The target is a GIY-YIG nuclease family protein.

Target sequence: MGQSQWYVYLLRGRQRRFYCGITTDLERRVWEHNNDQSRASKCAWACRPLVLVWSTPAESRAEASRIEARIKRLRRPQKQQLVKGELQLKDLTG

Starting nanobody, numbered sequentially along the chain: EVQLVESGGGLVQAGDSLRLSCTASGRTLSGYWVAWFRQAPGKEREFVSVIVFGVGLTDYADSVRGRFSISADSAKNTVYLQMNSLKPEDTAVYYCAVTESGGFAGVRSGKADFHWGQGTQVTVSS

Folding the sequences together gives this model.
């Protein structure tokens, strides 16, 4: 039984590169990207160390995937605005 | 809708400790960014600390790092701010604030879409 709460997250790595993903366990996933090459994405692994810089809960995996896709389409300046609170998730939906 | 109730403020002497509480009702805080801000008379509200509820990641303003500790109790839907080694400059109204979608930078700047509590007064006499 465990958590069914989905999250969308944004990590920042070396050279201010961003990685976006979804998970049911934020702390475990951040740890995996930094410490377990077999479970990390290739991009995230190459950009270590990674720091959680933004997250939001989602109602379902499908919703999390939709939000992830929208965030992945943002250019780096827009991702930075999202992280700084200058751009809100609600402004991206629609 | 979420309702926030801060408590634990009071009058203490420099060097003393206090623990502030922020209890939410109406909604579980799991996955929310929960922050403390403070505002001294005549000054702008400033960031104190943040925790990602249920996750446990934290950040602190430089002025309180090493003295204050933020923590969460998921069963009580409550966030605590343990304030040790209090100084007169810590005197302020302390506010709890929550947002679903956030980041450390957005929280620190106060620009996140927060729901705010009513505040609790902390007064530190020398």
């Amino acid at each position: 039984m465990g958590q069914s709460q989905w999250y969308v997250y944004l990590l920042r790595g070396r050279q201010r590169r961003f990685y976006c993903g979804i998970t049911t366990d934020l702390e475990r996933r951040v740890w995996e990207h930094n410490n377990d090459q077999s479970r990390a994405s290739k991009c995230a692994w190459a950009c270590r160390p990674l720091v959680l810089v933004w997250s939001t809960p989602a109602e379902s995996r499908a919703e999390a995937s939709r939000i992830e896709a929208r965030i992945k389409r943002l250019r780096r300046p827009q991702k930075q605005q999202l992280v700084k609170g200058e751009l809100q998730l609600k402004d991206l939906t629609g | 809708e979420v309702q926030l109730v801060e408590s634990g403020g009071g009058l203490v002497q420099a060097g003393d400790s206090l623990r502030l509480s922020c209890t939410a009702s109406g909604r579980t805080l799991s996955g929310y960014w929960v922050a403390w801000f403070r505002q001294a008379p005549g000054k702008e509200r400033e960031f104190v600390s943040v925790i990602v509820f249920g996750v446990g990641l934290t950040d602190y303003a430089d002025s309180v790092r090493g003295r204050f500790s933020i923590s969460a109790d998921s069963a009580k839907n409550t966030v605590y701010l343990q304030m040790n080694s209090l100084k007169p400059e810590d005197t302020a109204v302390y506010y709890c604030a929550v947002t679903e979608s956030g980041g450390f930078a957005g929280v620190r700047s106060g620009k996140a879409d927060f729901h705010w509590g009513q505040g609790t007064q902390v007064t530190v006499s020398s």

All structures and outcomes here are computed, with binding judged from predicted complexes rather than measured.

## Mutant 1: positions 30, 101 and 103

With Ser30 to Ala in CDR1, plus Ser101 to Asp and Gly103 to Asn in CDR3, the modelled interaction gets weaker. In the parent, the starting nanobody, the two serines hydrogen-bond to the target's Tyr7 and Thr56, while Gly103 grazes its Val53, Trp54 and Val83. The mutant cannot be placed reliably, so lost hydroxyls and crowding at 103 are only possible causes.

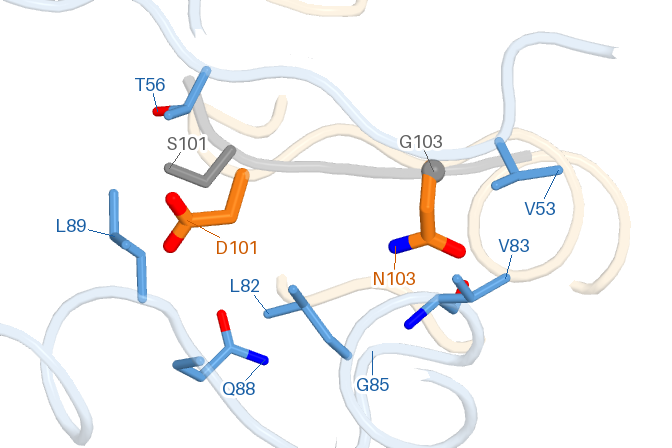
Gly103 to Asn and Ser101 to Asp near target Val53, Thr56 and Val83, with old side chains gray, new ones orange and target residues blue. Dashes in these pictures mark polar contacts in a single prediction; the text counts only contacts that most of the models share.

## Mutant 2: position 109

Ser109 to Gly, in CDR3, comes out ahead in the prediction and becomes the parent. The serine only brushes the target's Lys84, the glycine makes no lasting contact, and the binder's Ser30 loses a hydrogen bond to target Tyr7. These contacts do not explain the gain, though glycine may let the loop bend more comfortably.

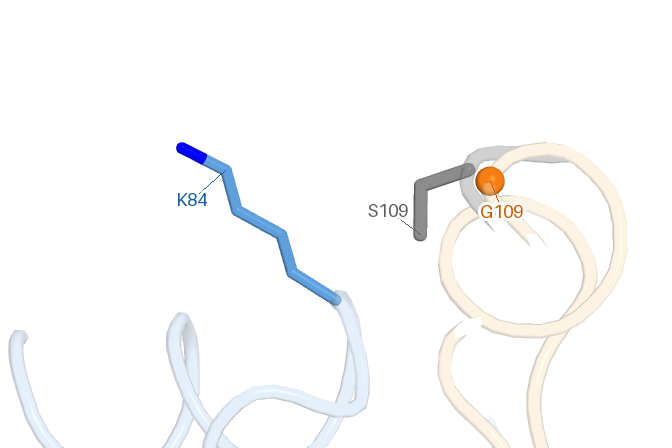
Ser109 to Gly beside target Lys84.

## Mutant 3: position 101

Changing Ser101 to Thr increases predicted affinity. Threonine keeps the hydrogen bond to the target's Thr56 and also packs against that residue and Trp54. The likely benefit is its extra methyl group, which adds nonpolar contact without giving up the hydroxyl. Thr101 joins Gly109 in the parent.

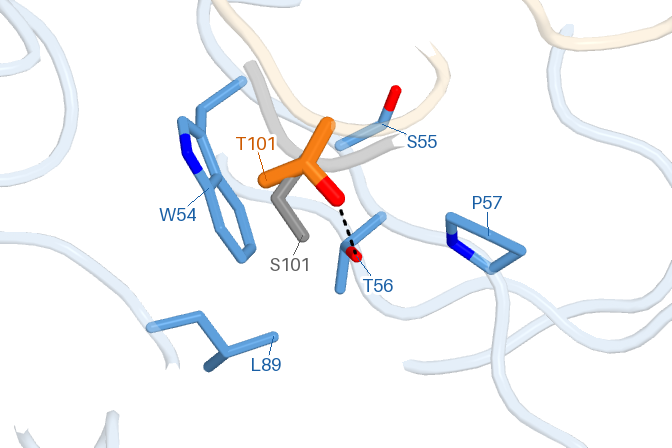
Ser101 to Thr beside target Trp54, Ser55 and Thr56.

## Mutant 4: positions 33, 103 and 111

Trp33 to Phe in CDR1, with Gly103 to Met and Lys111 to Leu in CDR3, scores far below the parent in the prediction. No dependable complex emerges. In the parent, Trp33 lies against the target's Trp54 and hydrogen-bonds to its Ser55, while Lys111 touches its Gly85 and forms a salt bridge with Glu86. Phenylalanine lacks the indole NH, leucine lacks the charge, and methionine needs much more room than glycine; any of these could contribute.

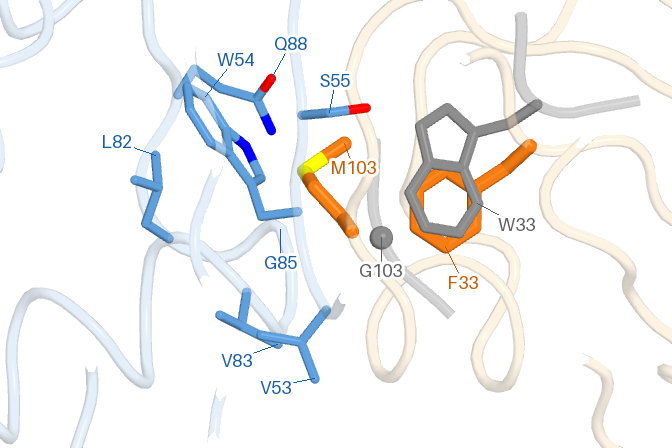
Gly103 to Met and Trp33 to Phe near target Trp54, Ser55 and Val83.

## Mutant 5: positions 30, 33 and 102

Predicted affinity decreases sharply when Ser30 to Met and Trp33 to Thr are combined with Gly102 to Val in CDR3. The parent's Ser30 reaches target Tyr7 through a backbone hydrogen bond, and Gly102 pairs backbone to backbone with target Ser55. The mutant's position is too uncertain to read contacts from. Removing the large ring and adding a branched side chain could both disturb the hold on Ser55, but neither is isolated here.

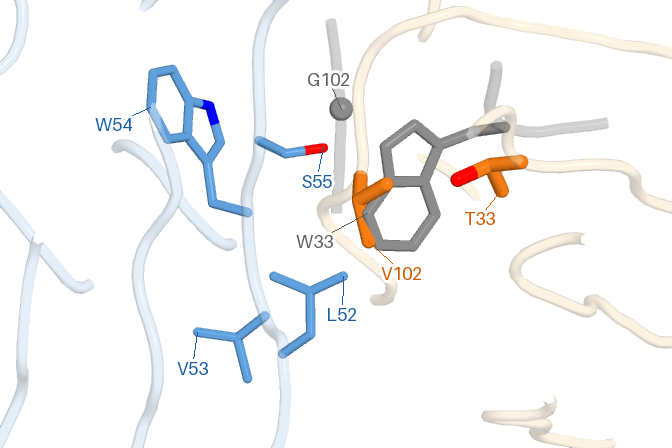
Gly102 to Val and Trp33 to Thr along target Leu52 to Ser55.

## Mutant 6: positions 52, 102 and 103

Val52 to Thr in CDR2, together with Gly102 to Ala and Gly103 to Ser, comes out behind in the prediction. The more polar Thr52 almost loses valine's contact with target Leu52, which the binder's Val55 picks up. Ala102 preserves the backbone bond to target Ser55. Ser103 packs against the target's Trp54 and Val83 and hydrogen-bonds to the Val83 backbone, but the binder's Gly106 loses its own bond there. The serine may simply be trading one interaction for another.

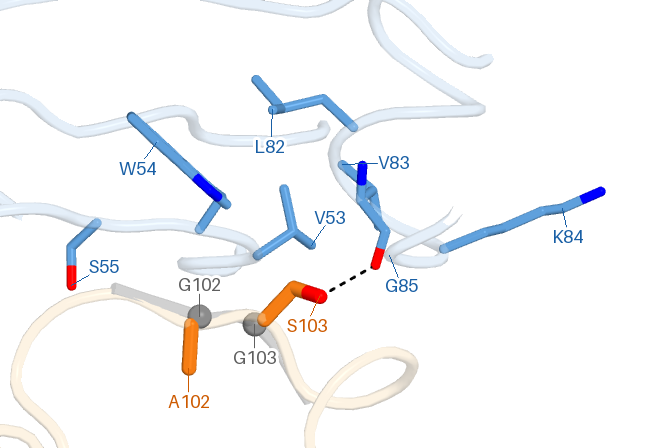
Gly103 to Ser and Gly102 to Ala near target Trp54, Ser55 and Val83.

## Mutant 7: position 30

With Ser30 to Asp alone, the modelled interaction gets weaker. The backbone hydrogen bond to target Tyr7 survives, so the contacts offer no explanation. One possibility is that the carboxylate gives up some solvation without finding a positive partner.

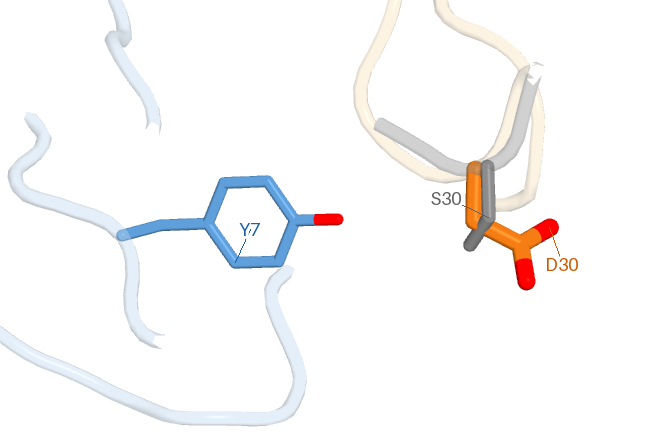
Ser30 to Asp beside target Tyr7.

## Mutant 8: positions 31, 54 and 101

The combination of Gly31 to Ser in CDR1, Gly54 to Asp in CDR2 and Thr101 to Arg scores below the parent in the prediction. The nanobody also docks differently. Position 31 moves from skimming the target's Tyr7, Leu26 and Ser55 to skimming Pro49 and Val51, and position 54 leaves the edge of target Glu27 to rest on Pro49. Arg101 only grazes Glu27, giving up threonine's hold on target Trp54 and Thr56. Larger side chains may not suit the original arrangement, though no single substitution can be blamed.

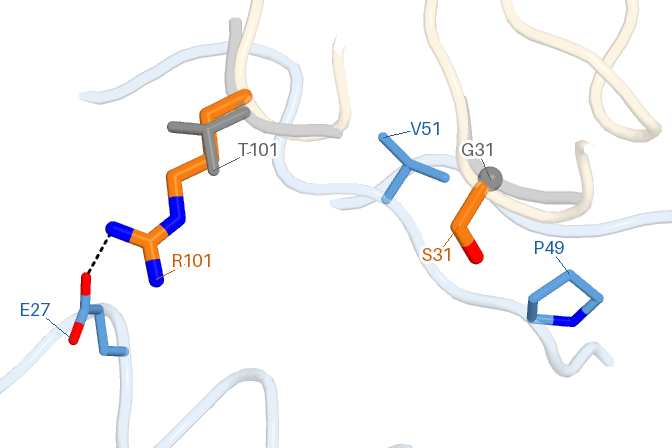
Thr101 to Arg and Gly31 to Ser near target Glu27, Pro49 and Val51, with the old binder laid onto the new pose.

## Mutant 9: positions 57, 100 and 106

Leu57 to Ser in CDR2, with Glu100 to Leu and Gly106 to Leu in CDR3, makes the modelled interaction much stronger. Leu106 exchanges glycine's backbone bond to target Val83 for packing against Lys84 and Gly85. Leu100 rests on target Pro57 as the glutamate did, plausibly a better match for that nonpolar ring. Ser57 gives up leucine's contact with target Leu52.

Elsewhere, the binder's Phe104 gains a backbone pairing with target Val53, while Thr101 stops packing on target Trp54 and Lys111 on target Gly85. The credit cannot be divided among the three substitutions, and all pass into the new parent.

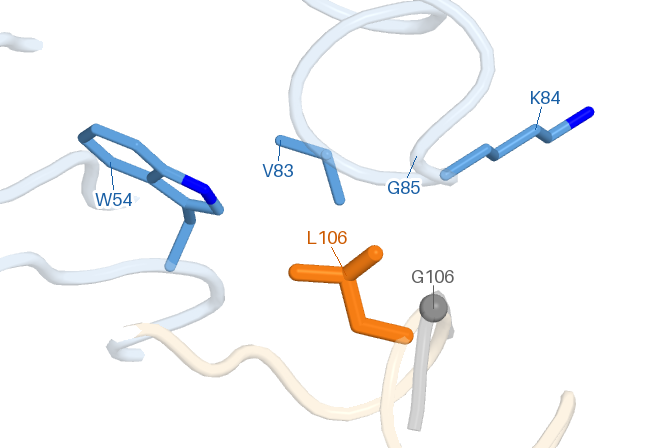
Gly106 to Leu beside target Val83, Lys84 and Gly85.

## Mutant 10: position 33

Trp33 to Arg falls far behind in the prediction. In this parent, the tryptophan covers the target's Leu52, Val53 and Trp54 and hydrogen-bonds to Ser55, whereas the arginine mutant has no credible placement. A flexible, charged side chain is probably a poor replacement for a broad ring on this nonpolar stretch of strand.

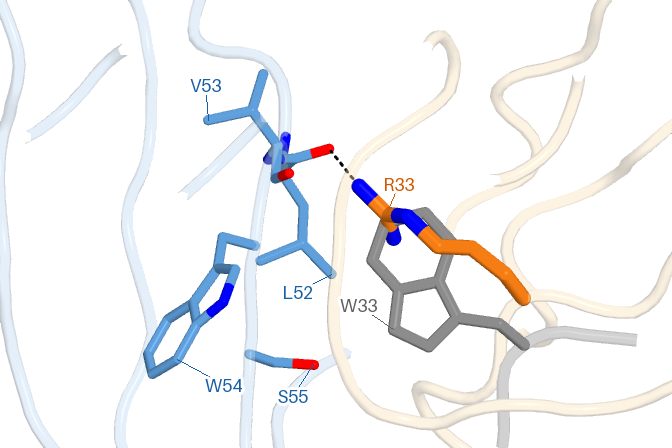
Trp33 to Arg against target Leu52, Val53, Trp54 and Ser55.

## Mutant 11: position 105

Ala105 to Val, in CDR3, leaves predicted affinity essentially unchanged, and the parent keeps alanine. Both side chains sit against the target's Val83 and Lys84. The mutant loses the contact between binder Val52 and target Leu52, along with Phe104's backbone bond to target Val53. The added bulk seems tolerated, but brings no net gain.

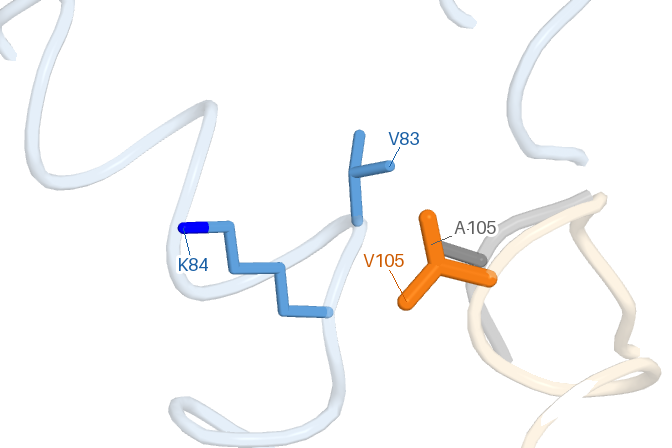
Ala105 to Val beside target Val83 and Lys84.

## Mutant 12: position 33

For Trp33 to Lys, predicted affinity decreases steeply. Lysine still hydrogen-bonds to target Ser55, but the packing across Leu52, Val53 and Trp54 disappears. Although the binder's Thr101 regains contact with target Trp54, Phe104 loses its bond to target Val53 and Leu106 leaves target Lys84 and Gly85. This suggests that the hydrogen bond alone is insufficient, and that the tryptophan ring both covers the strand and helps position CDR3.

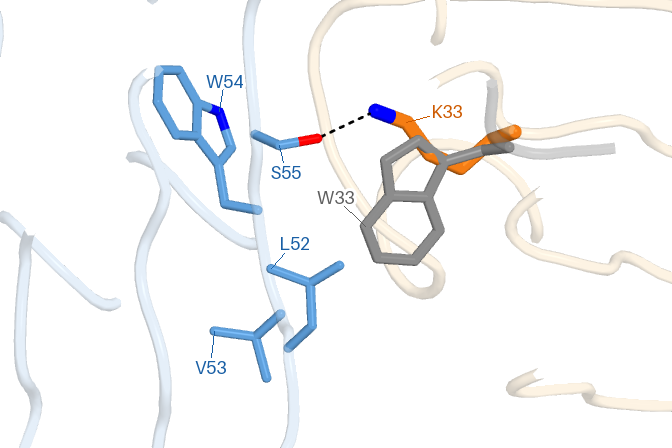
Trp33 to Lys against target Leu52, Val53, Trp54 and Ser55.

## Mutant 13: position 102

The modelled interaction gets much weaker with Gly102 to Leu. Glycine pairs its backbone with target Ser55, and with leucine the prediction finds no convincing complex. Such pairing brings the two chains close together, probably leaving too little room for a bulky side chain.

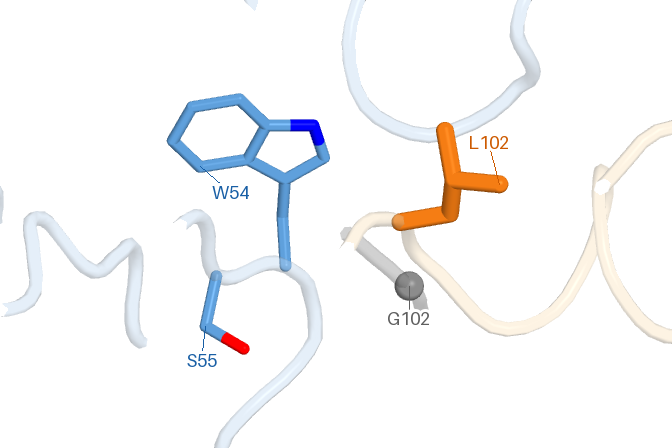
Gly102 to Leu beside target Trp54 and Ser55.

## Mutant 14: position 100

Leu100 to Val scores below the parent in the prediction. Valine still meets target Pro57, but the binder's Phe104 loses its backbone bond to target Val53. The shorter side chain, branched closer to the backbone, may cover the proline less well or shift the loop.

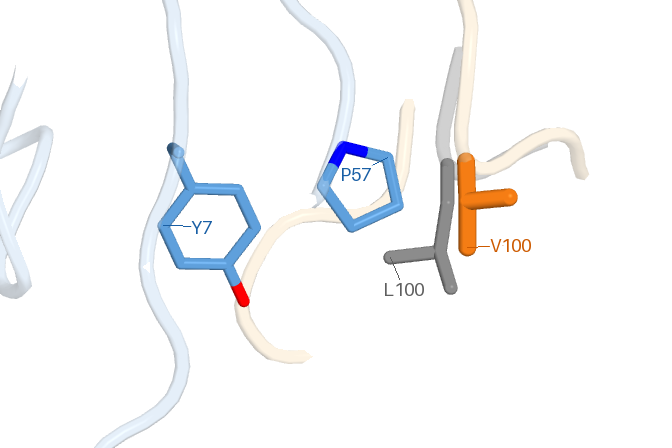
Leu100 to Val near target Tyr7 and Pro57.

## Mutant 15: position 102

Gly102 to Lys comes out far behind in the prediction. As with leucine, the parent's backbone pairing with target Ser55 gives way to a complex that cannot be modelled with confidence. Since a charged and a nonpolar side chain fare alike, size is the likelier problem. That also fits mutant 6, where the small alanine keeps the bond.

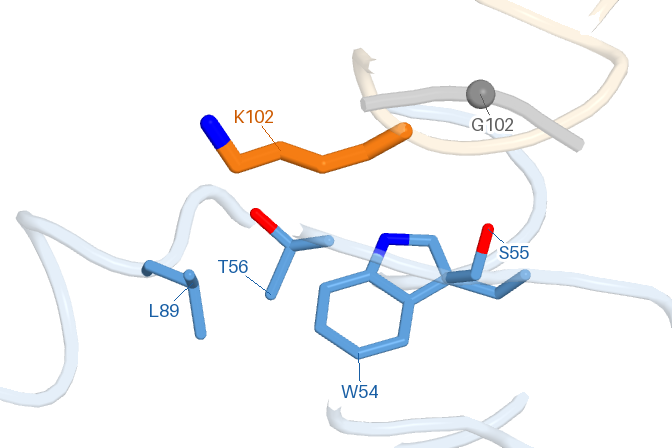
Gly102 to Lys near target Trp54, Ser55 and Thr56.

## Mutant 16: positions 30, 104 and 106

Ser30 to Leu, with Phe104 to Leu and Leu106 to Asp in CDR3, greatly decreases predicted affinity. The mutant has no trustworthy placement. In the parent, Ser30 and Phe104 make backbone bonds to the target's Tyr7 and Val53, and Leu106 lies against its Lys84 and Gly85. Aspartate removes that nonpolar surface, and losing the phenyl ring could reshape the loop, but the effects cannot be separated.

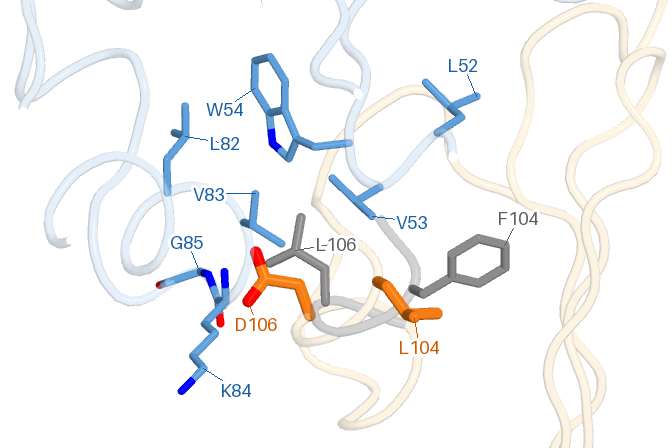
Leu106 to Asp and Phe104 to Leu near target Val53, Lys84 and Gly85, with the mutant laid onto the parent's pose.

## Mutant 17: position 100

With Leu100 to Pro, the modelled interaction gets weaker. Proline keeps the contact with target Pro57, and the binder's Val55 and Thr101 gain packing on target Leu52 and Trp54, respectively. However, Leu106 slips off target Lys84. As with valine, a more compact, constrained residue appears to alter how the rest of CDR3 sits.

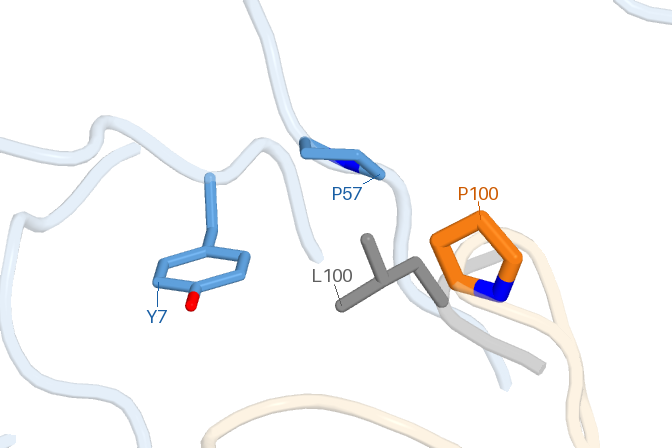
Leu100 to Pro near target Tyr7 and Pro57.

## The resulting design

The best design is mutant 9, which carries Leu57 to Ser, Glu100 to Leu, Ser101 to Thr, Gly106 to Leu and Ser109 to Gly. It scores far above the starting nanobody in the prediction, and its interface is modelled with confidence.

Final sequence: EVQLVESGGGLVQAGDSLRLSCTASGRTLSGYWVAWFRQAPGKEREFVSVIVFGVGSTDYADSVRGRFSISADSAKNTVYLQMNSLKPEDTAVYYCAVTLTGGFALVRGGKADFHWGQGTQVTVSS

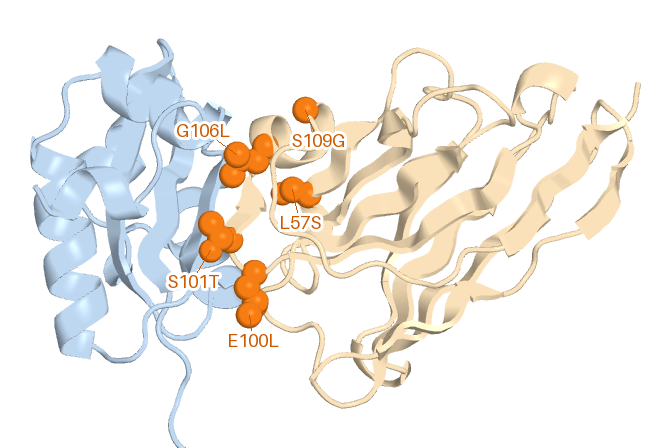
The final complex, with the target pale blue, the binder pale orange and side chains that differ from the start as orange spheres.

## What this target wants

The predictions favor a binder that lies closely along the target strand from Leu52 to Pro57. The binder's Trp33 supplies a broad aromatic surface and a hydrogen bond to target Ser55, while Gly102 and Phe104 pair their backbones with target Ser55 and Val53. Threonine is preferred to serine at binder position 101, facing target Thr56, and leucine to valine or proline at 100, facing target Pro57.

Nonpolar contacts flank this core. The binder's Ala105 and Leu106 cover the target's Val83 to Gly85, with valine also tolerated at 105. Its Val52 meets target Leu52, and its Val55 rests on the helix bearing target Leu26, Glu27 and Val30. Serine is preferred to aspartate at binder position 30, beside target Tyr7, and glycine to serine at 109, although contacts explain neither preference.

The predictions argue most clearly against replacing the binder's Trp33 with a long, positively charged side chain or putting bulk at 102. Keeping Gly103 also looks prudent, although it is only ever changed alongside other residues.